User: The target is a DUF4286 domain-containing protein from unclassified Bacteroidales.

Target sequence: MIIFNTTYHVDDEIHSDYLDYIRSTFIPQALESGFLYEARLARIVAQHNEPGTSYSLQFRVKNSDTLRLWLNTSGDSLNKELVARFGSKIAGFVTLLEEID

Starting antibody Fv, numbered sequentially along each chain: VH: DVQLQESGPSLVKPSQTLSLTCSVTGDSSNGFFPSWIRKFPGNRLEYMGYVLNSGRTYYNPSLKSRISITRDTSKNQYYLDLNSVTTEDTATYYCANRDLDYWGQGTLVTVSA VL: DIVLTQSPATLSVTPGNSVSLSCRASQSVFSFLHWYQQKSHESPRLLIKFADMLESGIPSRFSGSGSGTDFTLSINSVETEDFGMYFCQQQYGILVTFGGGTKLEIK

Predicted complex (target, then binder):
């Protein structure tokens, strides 16, 4: 089991719109396939004197092969919709995590 | 449809600042910019960085001391400044959307005395 | 930095034959690897996303495989329009990097 983490830097002017979209549209649609589960959304607590706010959006997924299958079937188009909505006001990157007991 | 066009001088002298503009026409400014990429004469590609509307930037660490990427939101234009250029900065410069699946035509910049 | 090493640097092929191009990452990028084609005097064109997802409008003779550190772009029955440069690009973490490219040329 791995955690699919995306970090997005988000302009302050769209902060509320971003969170509303993530909660009401992105997360429900990402969970539809059953490949991803247990969504967690968090604000990254950082002191960078840079504009905007960073958020972590995480999903659990069985393994990287299952994540690839989600990307191919649903994830790419869902990410394109996110970019089309918020454009150059967000920037993100992916990391994969394993929980350590 | 979105049109991306790089513009600026094709010849820059060593030690000067290379300044390029990426102009966006057609579809609105949402979602399509602002990554800069360059291709060297030996066909090597280098990701340079981006700027958000807020002014937040990401720069390739190899360029961080010399690069500045800015935007004029009222003009849908993105600006690349690369300071203290050398002949090693001779390249074709592209702008592209953040996902790098749509690219401008590119502009060749030669750095020569 | 994640270094992408492409091999071979140059690949000569007779049209109609099939080829495979290699991309090796210095650390795992999982499936976050993409393939581009660039012909002379053209902008790069996205062929494959996420190791094996064929982009819309790309001929089915192109395919991708691999995960982790080892990736392959395959072209079944090369056509004359396929000659040019091929690059891999990784999108894992914040820094985007490209491979050094493979030149596909007529034999």
């Amino acid at each position: 089991m791995i955690i699919f983490n995306t970090t997005y830097h988000v302009d302050d002017e769209i902060h509320s719109d971003y969170l509303d979209y993530i909660r009401s549209t992105f997360i429900p649609q990402a969970l539809e396939s059953g490949f991803l589960y247990e969504a967690r959304l968090a604000r990254i607590v950082a002191q960078h004197n840079e504009p905007g706010t960073s958020y972590s959006l995480q999903f659990r997924v069985k393994n990287s092969d299952t994540l690839r299958l989600w990307l191919n079937t649903s994830g790419d188009s869902l990410n394109k919709e996110l970019v089309a909505r918020f454009g150059s006001k967000i920037a993100g990157f992916v990391t994969l995590l394993e929980e350590i007991d | 449809d979105v049109q991306l066009q790089e513009s600026g001088p094709s010849l820059v002298k060593p030690s000067q600042t290379l300044s390029l503009t990426c102009s966006v026409t057609g579809d609105s400014s949402n979602g399509f910019f602002p990554s800069w990429i360059r291709k060297f004469p030996g066909n090597r590609l280098e990701y340079m960085g981006y700027v958000l509307n807020s002014g937040r930037t990401y720069y390739n660490p190899s360029l961080k001391s010399r690069i500045s990427i800015t935007r004029d939101t009222s003009k849908n234009q993105y600006y690349l400044d690369l300071n203290s250029v050398t002949t090693e900065d001779t390249a074709t410069y592209y702008c592209a959307n953040r996902d790098l699946d749509y690219w401008g035509q590119g502009t060749l910049v030669t750095v020569s005395a | 930095d994640i270094v992408l090493t492409q091999s071979p640097a140059t690949l000569s092929v007779t049209p109609g034959n099939s080829v495979s191009l290699s991309c090796r990452a210095s650390q795992s990028v999982f499936s976050f690897l993409h393939w581009y084609q660039q012909k002379s005097h053209e902008s790069p064109r996205l062929l494959i996303k996420f190791a094996d997802m064929l982009e819309s409008g790309i001929p089915s003779r192109f395919s991708g495989s691999g995960s982790g550190t080892d990736f392959t772009l395959s072209i079944n029955s090369v056509e004359t329009e396929d000659f040019g440069m091929y690059f891999c690009q990784q999108q894992y973490g914040i820094l985007v990097t490209f491979g050094g490219g493979t030149k596909l040329e007529i034999k």

Reply: All structures and binding effects here are computed, not measured.

User: Do light-chain Phe30Tyr and Met53Gln make a better or worse binder?

Reply: A far worse one, by prediction. Phe30 rests against target Leu96, and Met53 against target Asn72 and Asp76. Both replacements are more polar, but no reliable pose emerges to show which matters.

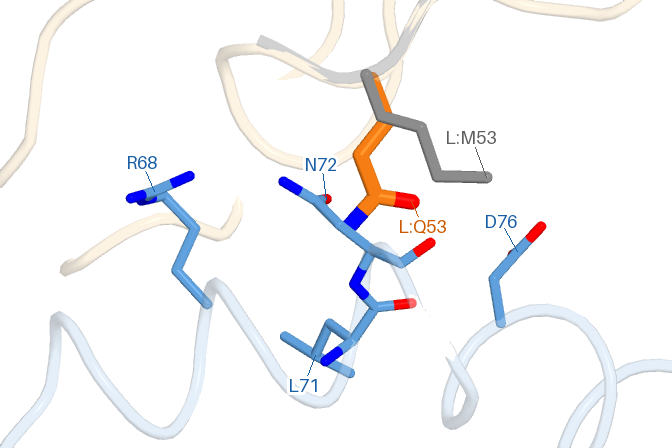
Light-chain Met53Gln overlaid on the earlier pose near target Asn72 and Asp76, with the old side chain gray, the new orange and target residues blue. In every panel, a dashed line is a polar contact in that particular model; the description keeps to bonds found in a majority of the models.

User: What is the net effect of light-chain Phe30Tyr alone?

Reply: A large predicted loss. Only a hydroxyl is added to the ring touching target Leu96, yet the pose becomes uncertain, leaving the cause unexplained.

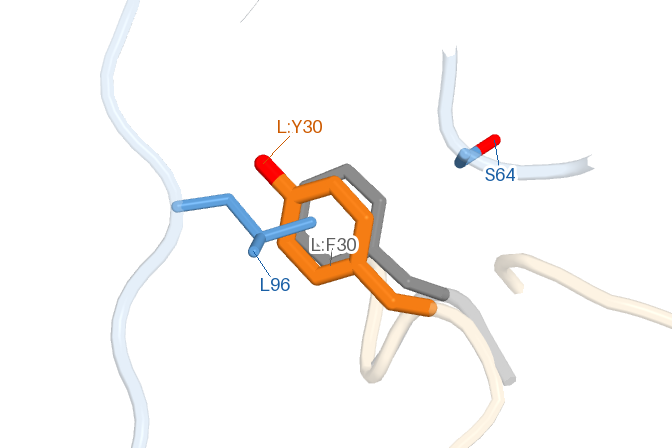
Light-chain Phe30Tyr overlaid on the earlier pose near target Ser64 and Leu96.

User: Tag light-chain Phe32Ile with Ile94Gly: better, worse or tie.

Reply: Far worse, as modelled. Phe32 sits among target Leu67, Leu71, Val94 and Leu96, while Ile94 meets target Phe93. No dependable pose results; both substitutions shrink nonpolar side chains, plausibly weakening the packing.

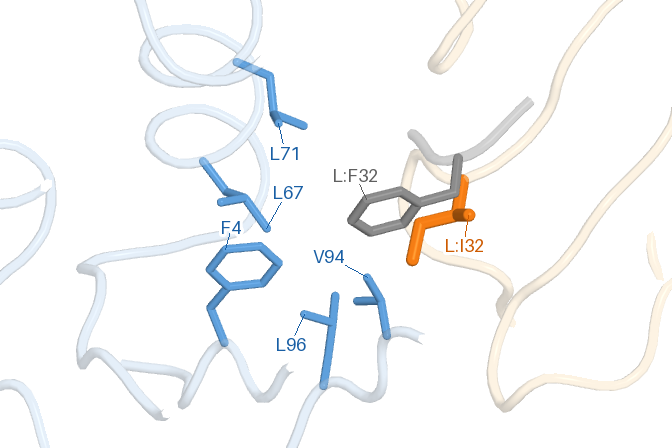
Light-chain Phe32Ile near target Leu67, Leu71, Val94 and Leu96.

User: Is the binder better or worse with heavy-chain Ser54Thr and light-chain Phe50Leu?

Reply: Much worse, in the prediction. Ser54 hydrogen-bonds to target Asp11, and Phe50 covers target Leu71 and Asp76. Threonine's methyl might crowd the first site, or leucine underfill the second, but the variant cannot be placed confidently.

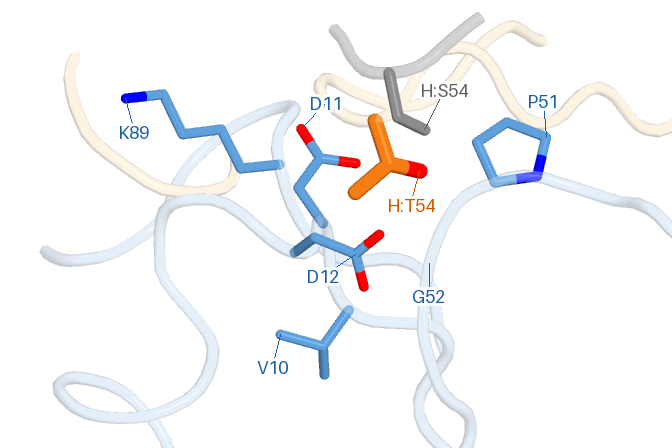
Heavy-chain Ser54Thr overlaid on the earlier pose near target Asp11 and Pro51.

User: What net effect do heavy-chain Arg56Tyr and light-chain Tyr92Leu have?

Reply: A predicted gain, making this the template, the best design so far. Tyr56 lies against target His9 and Glu50, replacing arginine's hydrogen bond and salt bridge to them. Leu92 gives up a hydrogen bond to target Leu96's backbone but adds Val94 to its Thr95 and Leu96 contacts. Better packing may outweigh the lost bonds, though neither substitution can be credited alone.

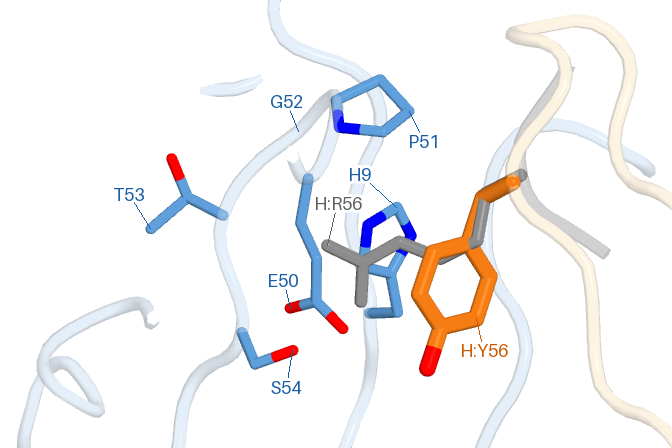
Heavy-chain Arg56Tyr near target His9 and Glu50.

User: Better, worse or tie for heavy-chain Tyr56Lys?

Reply: Far worse, as computed, with no trustworthy pose. Lysine could in principle pair with target Glu50, but the loss suggests charge cannot replace a flat group against target His9.

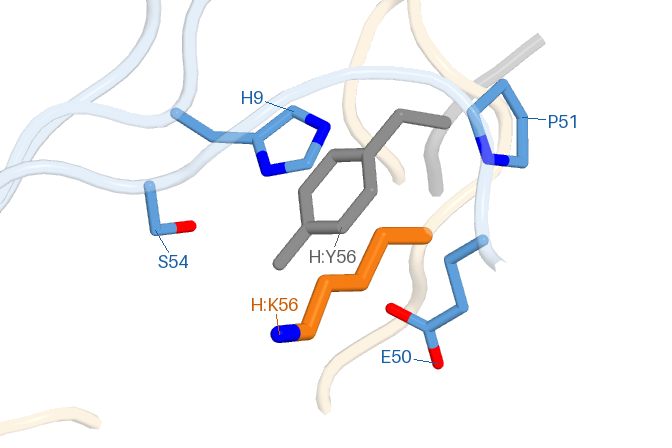
Heavy-chain Tyr56Lys near target His9 and Glu50.

User: Does light-chain Phe32Asn make a better or worse binder?

Reply: A worse one, by prediction, and the pose shifts. Asparagine touches target Thr95 and Leu96 and hydrogen-bonds to the latter's backbone, but abandons Leu67, Leu71 and Val94. One bond apparently cannot repay that hydrophobic contact.

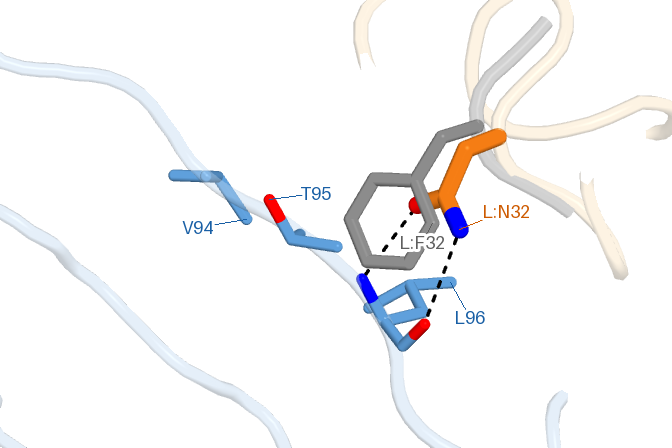
Light-chain Phe32Asn near target Val94, Thr95 and Leu96, with the old binder overlaid on the new pose.

User: What is the net effect of light-chain Leu92Phe?

Reply: A modelled loss. The ring keeps target Thr95 and Leu96 but misses Val94, and light-chain Phe32 loses target Leu96. Leucine's branched shape seems to fit this strand better.

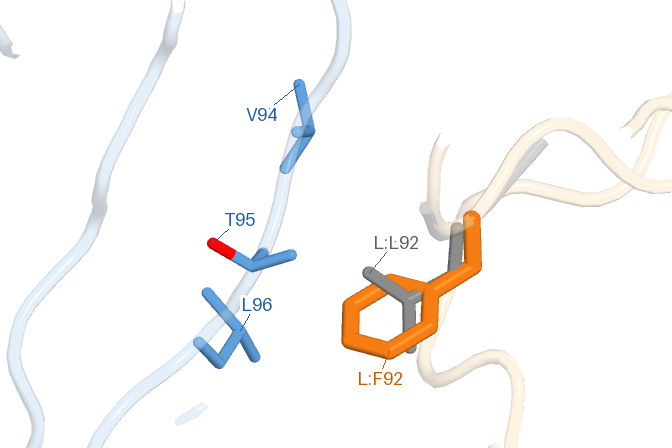
Light-chain Leu92Phe near target Val94, Thr95 and Leu96.

User: How would you tag heavy-chain Asn53Asp with light-chain Phe30Tyr?

Reply: Better, as predicted, and both enter the template. Asp53 keeps the hydrogen bonds to target Ser88 and now nestles against it and Lys89, whose charge may suit an acid. Tyr30 retains target Ile2 and Leu96, leaves Ser64 and hydrogen-bonds to Glu98. Phe30Tyr alone hurt the starting design, so its effect may depend on the other substitutions.

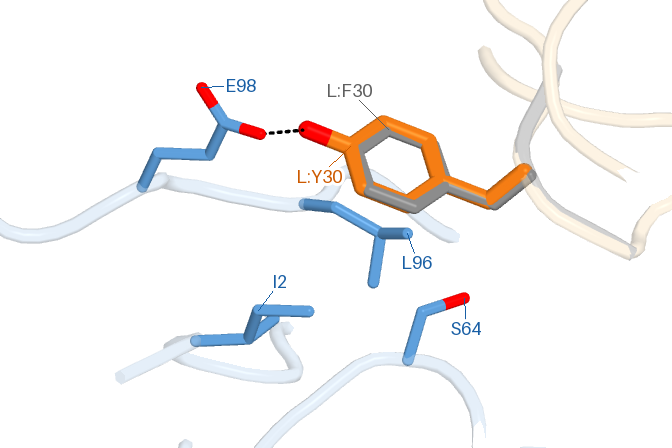
Light-chain Phe30Tyr near target Ile2, Leu96 and Glu98.

User: Do heavy-chain Tyr56Pro and light-chain Tyr30Phe give a better or worse binder?

Reply: A far worse one, in the model. Phe30 loses the hydrogen bond to target Glu98. Pro56 touches target His9 and Glu50, but lacks an aromatic face and constrains the backbone. Either could be responsible.

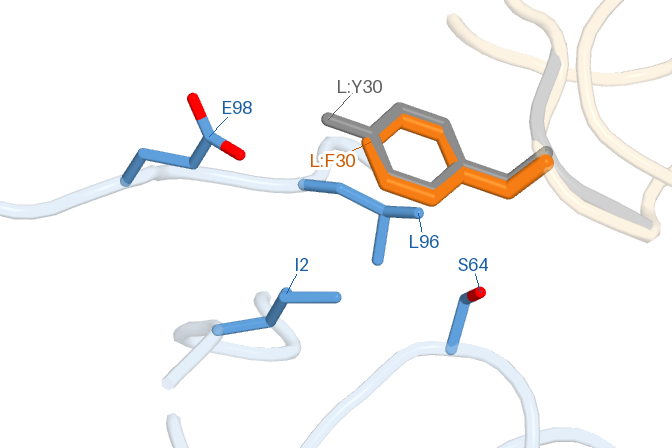
Light-chain Tyr30Phe near target Ile2, Leu96 and Glu98.

User: What is the net effect of heavy-chain Tyr56Ser with light-chain Leu92Val?

Reply: A large computed loss, without a credible pose. The shorter side chains may fall short of target His9 and the target's Val94 to Leu96 stretch, respectively.

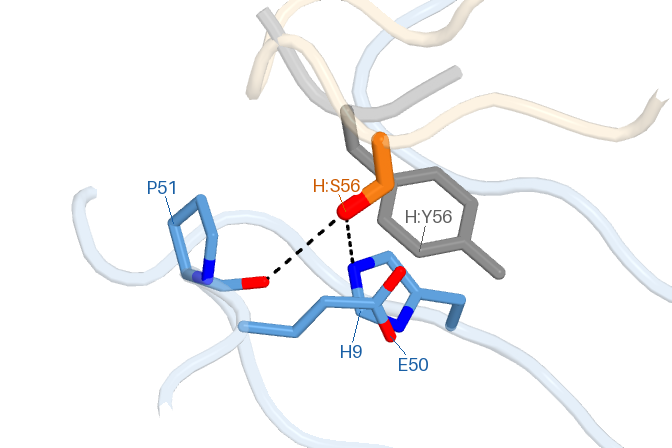
Heavy-chain Tyr56Ser near target His9 and Glu50.

User: Tag light-chain Phe32Leu with Ile94Trp.

Reply: Far worse, by prediction. Trp94 still meets target Phe93, but Leu32 keeps only target Val94, losing Leu67, Leu71 and Leu96. That thinner packing is the likelier cause, although the substitutions come together.

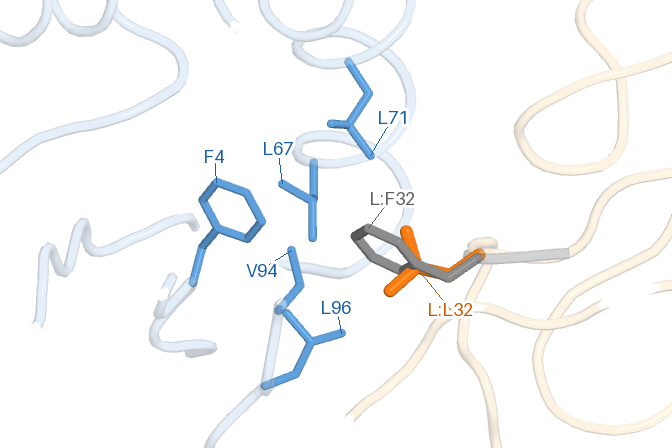
Light-chain Phe32Leu near target Leu67, Leu71, Val94 and Leu96.

User: Do heavy-chain Phe33Trp and light-chain Ile94Arg make it better or worse?

Reply: Neither; predicted binding stays comparable, and the template stands. Trp33 keeps contact with target Ser88, and Arg94 with target Phe93, suggesting some tolerance at both. Heavy-chain Arg98 trades hydrogen bonds to the backbone of target Gly87 and Ile90 for one to Tyr8.

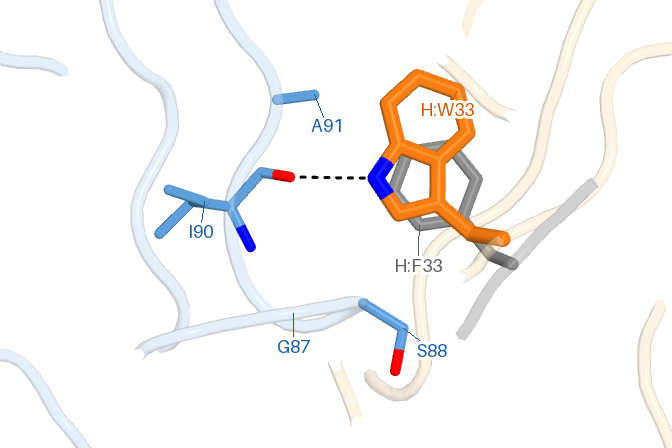
Heavy-chain Phe33Trp near target Gly87 and Ser88.

User: What net effect does light-chain Met53Gln have alone?

Reply: A large predicted loss. Methionine lies against target Asn72 and Asp76; glutamine only grazes target Asp65 and Arg68, in a different pose. A flexible nonpolar side chain seems preferable even beside these polar residues.

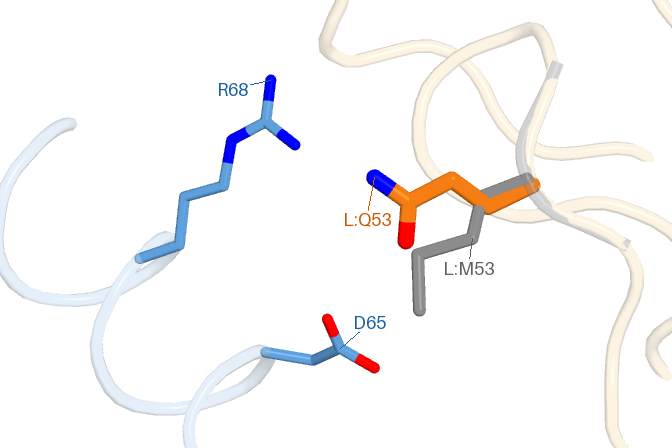
Light-chain Met53Gln near target Asp65 and Arg68, with the old binder overlaid on the new pose.

User: Better, worse or tie for heavy-chain Gly31Leu with light-chain Gly93Tyr?

Reply: Far worse, as modelled. The glycines make backbone hydrogen bonds to target Ser88 and Val94, respectively, while their replacements hardly reach the target. Side chains probably obstruct such close approaches.

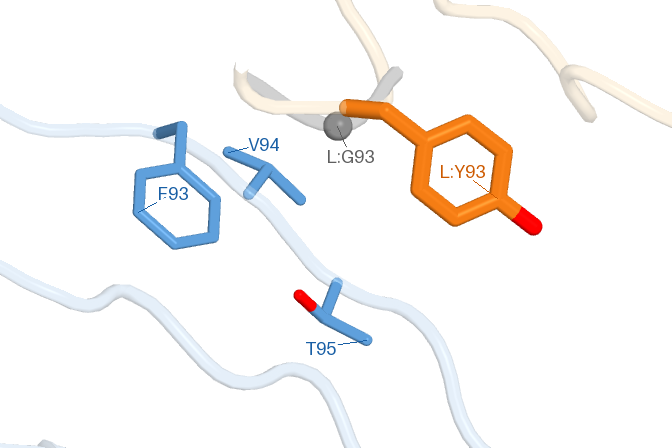
Light-chain Gly93Tyr near target Phe93, Val94 and Thr95.

User: Is the binder better or worse with heavy-chain Leu52Ile and light-chain Gly93Ser?

Reply: Worse, by prediction. Ile52 keeps target Ile90 but loses Ala91, and heavy-chain Ser54 lets go of target Asp11. Ser93 loses the backbone bond to target Val94, hinting that even a small side chain intrudes there.

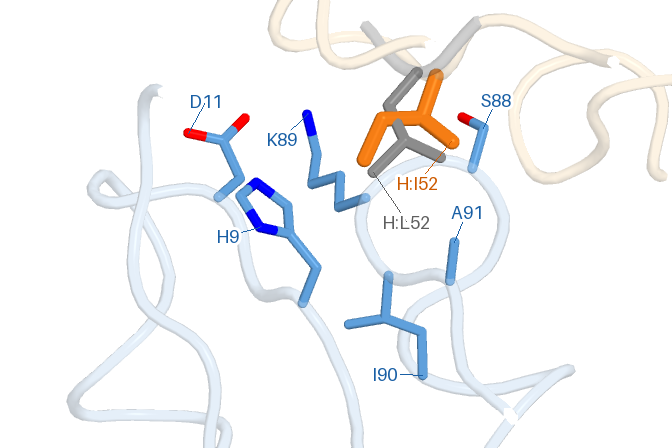
Heavy-chain Leu52Ile near target Asp11, Ile90 and Ala91.

User: What is the net effect of light-chain Ser31Pro?

Reply: A predicted gain, and it joins the template. Proline keeps serine's contact with target Arg68 and adds Leu67. Neighboring light-chain Tyr30 leaves target Ile2, Leu96 and Glu98 to hydrogen-bond with Asp65 and Arg68. The rigid, nonpolar ring may settle this loop against the target's helix.

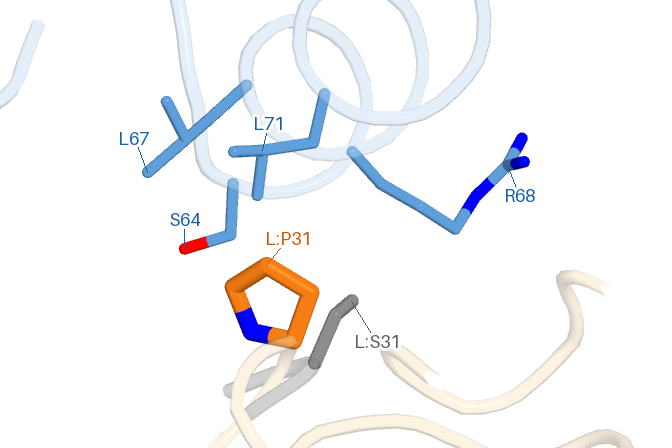
Light-chain Ser31Pro near target Leu67 and Arg68.

User: Tag light-chain Tyr30Gly with Ile94Pro.

Reply: A tie, as computed, so the template stays. Gly30 forfeits the hydrogen bonds to target Asp65 and Arg68, while Pro94 still meets target Phe93. Light-chain Pro31 gains target Leu71, which may compensate, but the contacts do not fully explain the tie.

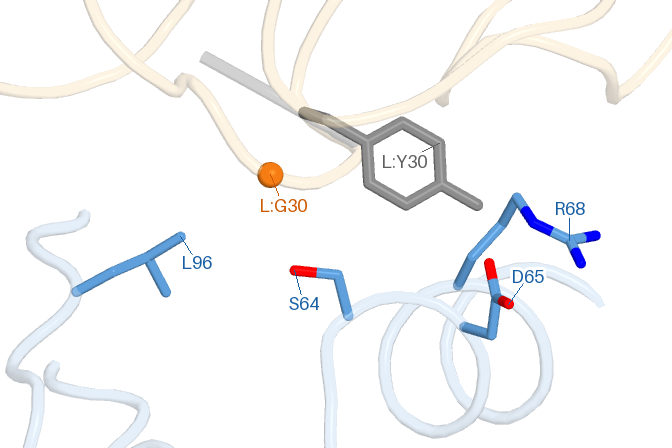
Light-chain Tyr30Gly near target Ser64, Asp65 and Arg68.

User: Which design is best overall?

Reply: The one carrying heavy-chain Asn53Asp and Arg56Tyr with light-chain Phe30Tyr, Ser31Pro and Tyr92Leu. It is predicted to bind far better than the start, with a confidently modelled interface.

Final sequences: VH: DVQLQESGPSLVKPSQTLSLTCSVTGDSSNGFFPSWIRKFPGNRLEYMGYVLDSGYTYYNPSLKSRISITRDTSKNQYYLDLNSVTTEDTATYYCANRDLDYWGQGTLVTVSA VL: DIVLTQSPATLSVTPGNSVSLSCRASQSVYPFLHWYQQKSHESPRLLIKFADMLESGIPSRFSGSGSGTDFTLSINSVETEDFGMYFCQQQLGILVTFGGGTKLEIK

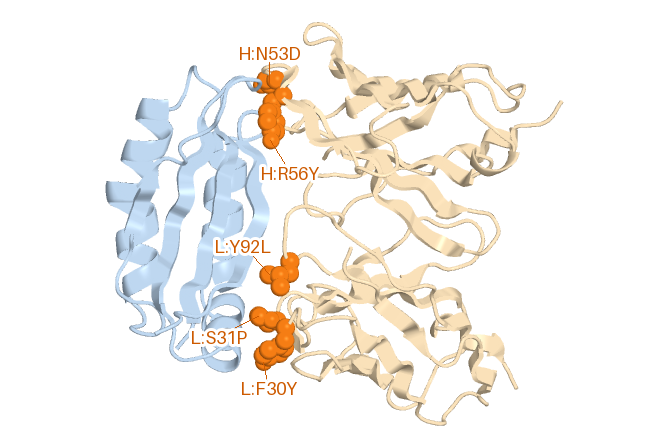
The final complex, with the target pale blue, the binder pale orange and side chains differing from the start as orange spheres.

User: What does this target want from a binder?

Reply: The predictions favor close nonpolar packing alongside backbone hydrogen bonds. On the light chain, that means Phe32 among target Leu67, Leu71, Val94 and Leu96, rigid Pro31 beside it, and branched Leu92 and bare Gly93 along the target strand around Val94. Phe50 and Met53 cover the target helix from Leu71 to Asp76.

On the heavy chain, they favor aromatic Tyr56 against target His9, Leu52 against Ile90 and Ala91, and small hydrogen-bonding residues: Gly31 and Asp53 at target Ser88, and Ser54 at Asp11. Several of these preferences rest only on paired substitutions.

Light-chain 94 and heavy-chain 33 appear more tolerant, and light-chain 30 depends on context. The predictions argue against shrinking light-chain Phe32, putting glutamine at light-chain 53 or phenylalanine at 92, replacing heavy-chain Tyr56 with lysine, or adding side chains to heavy-chain Gly31 and light-chain Gly93.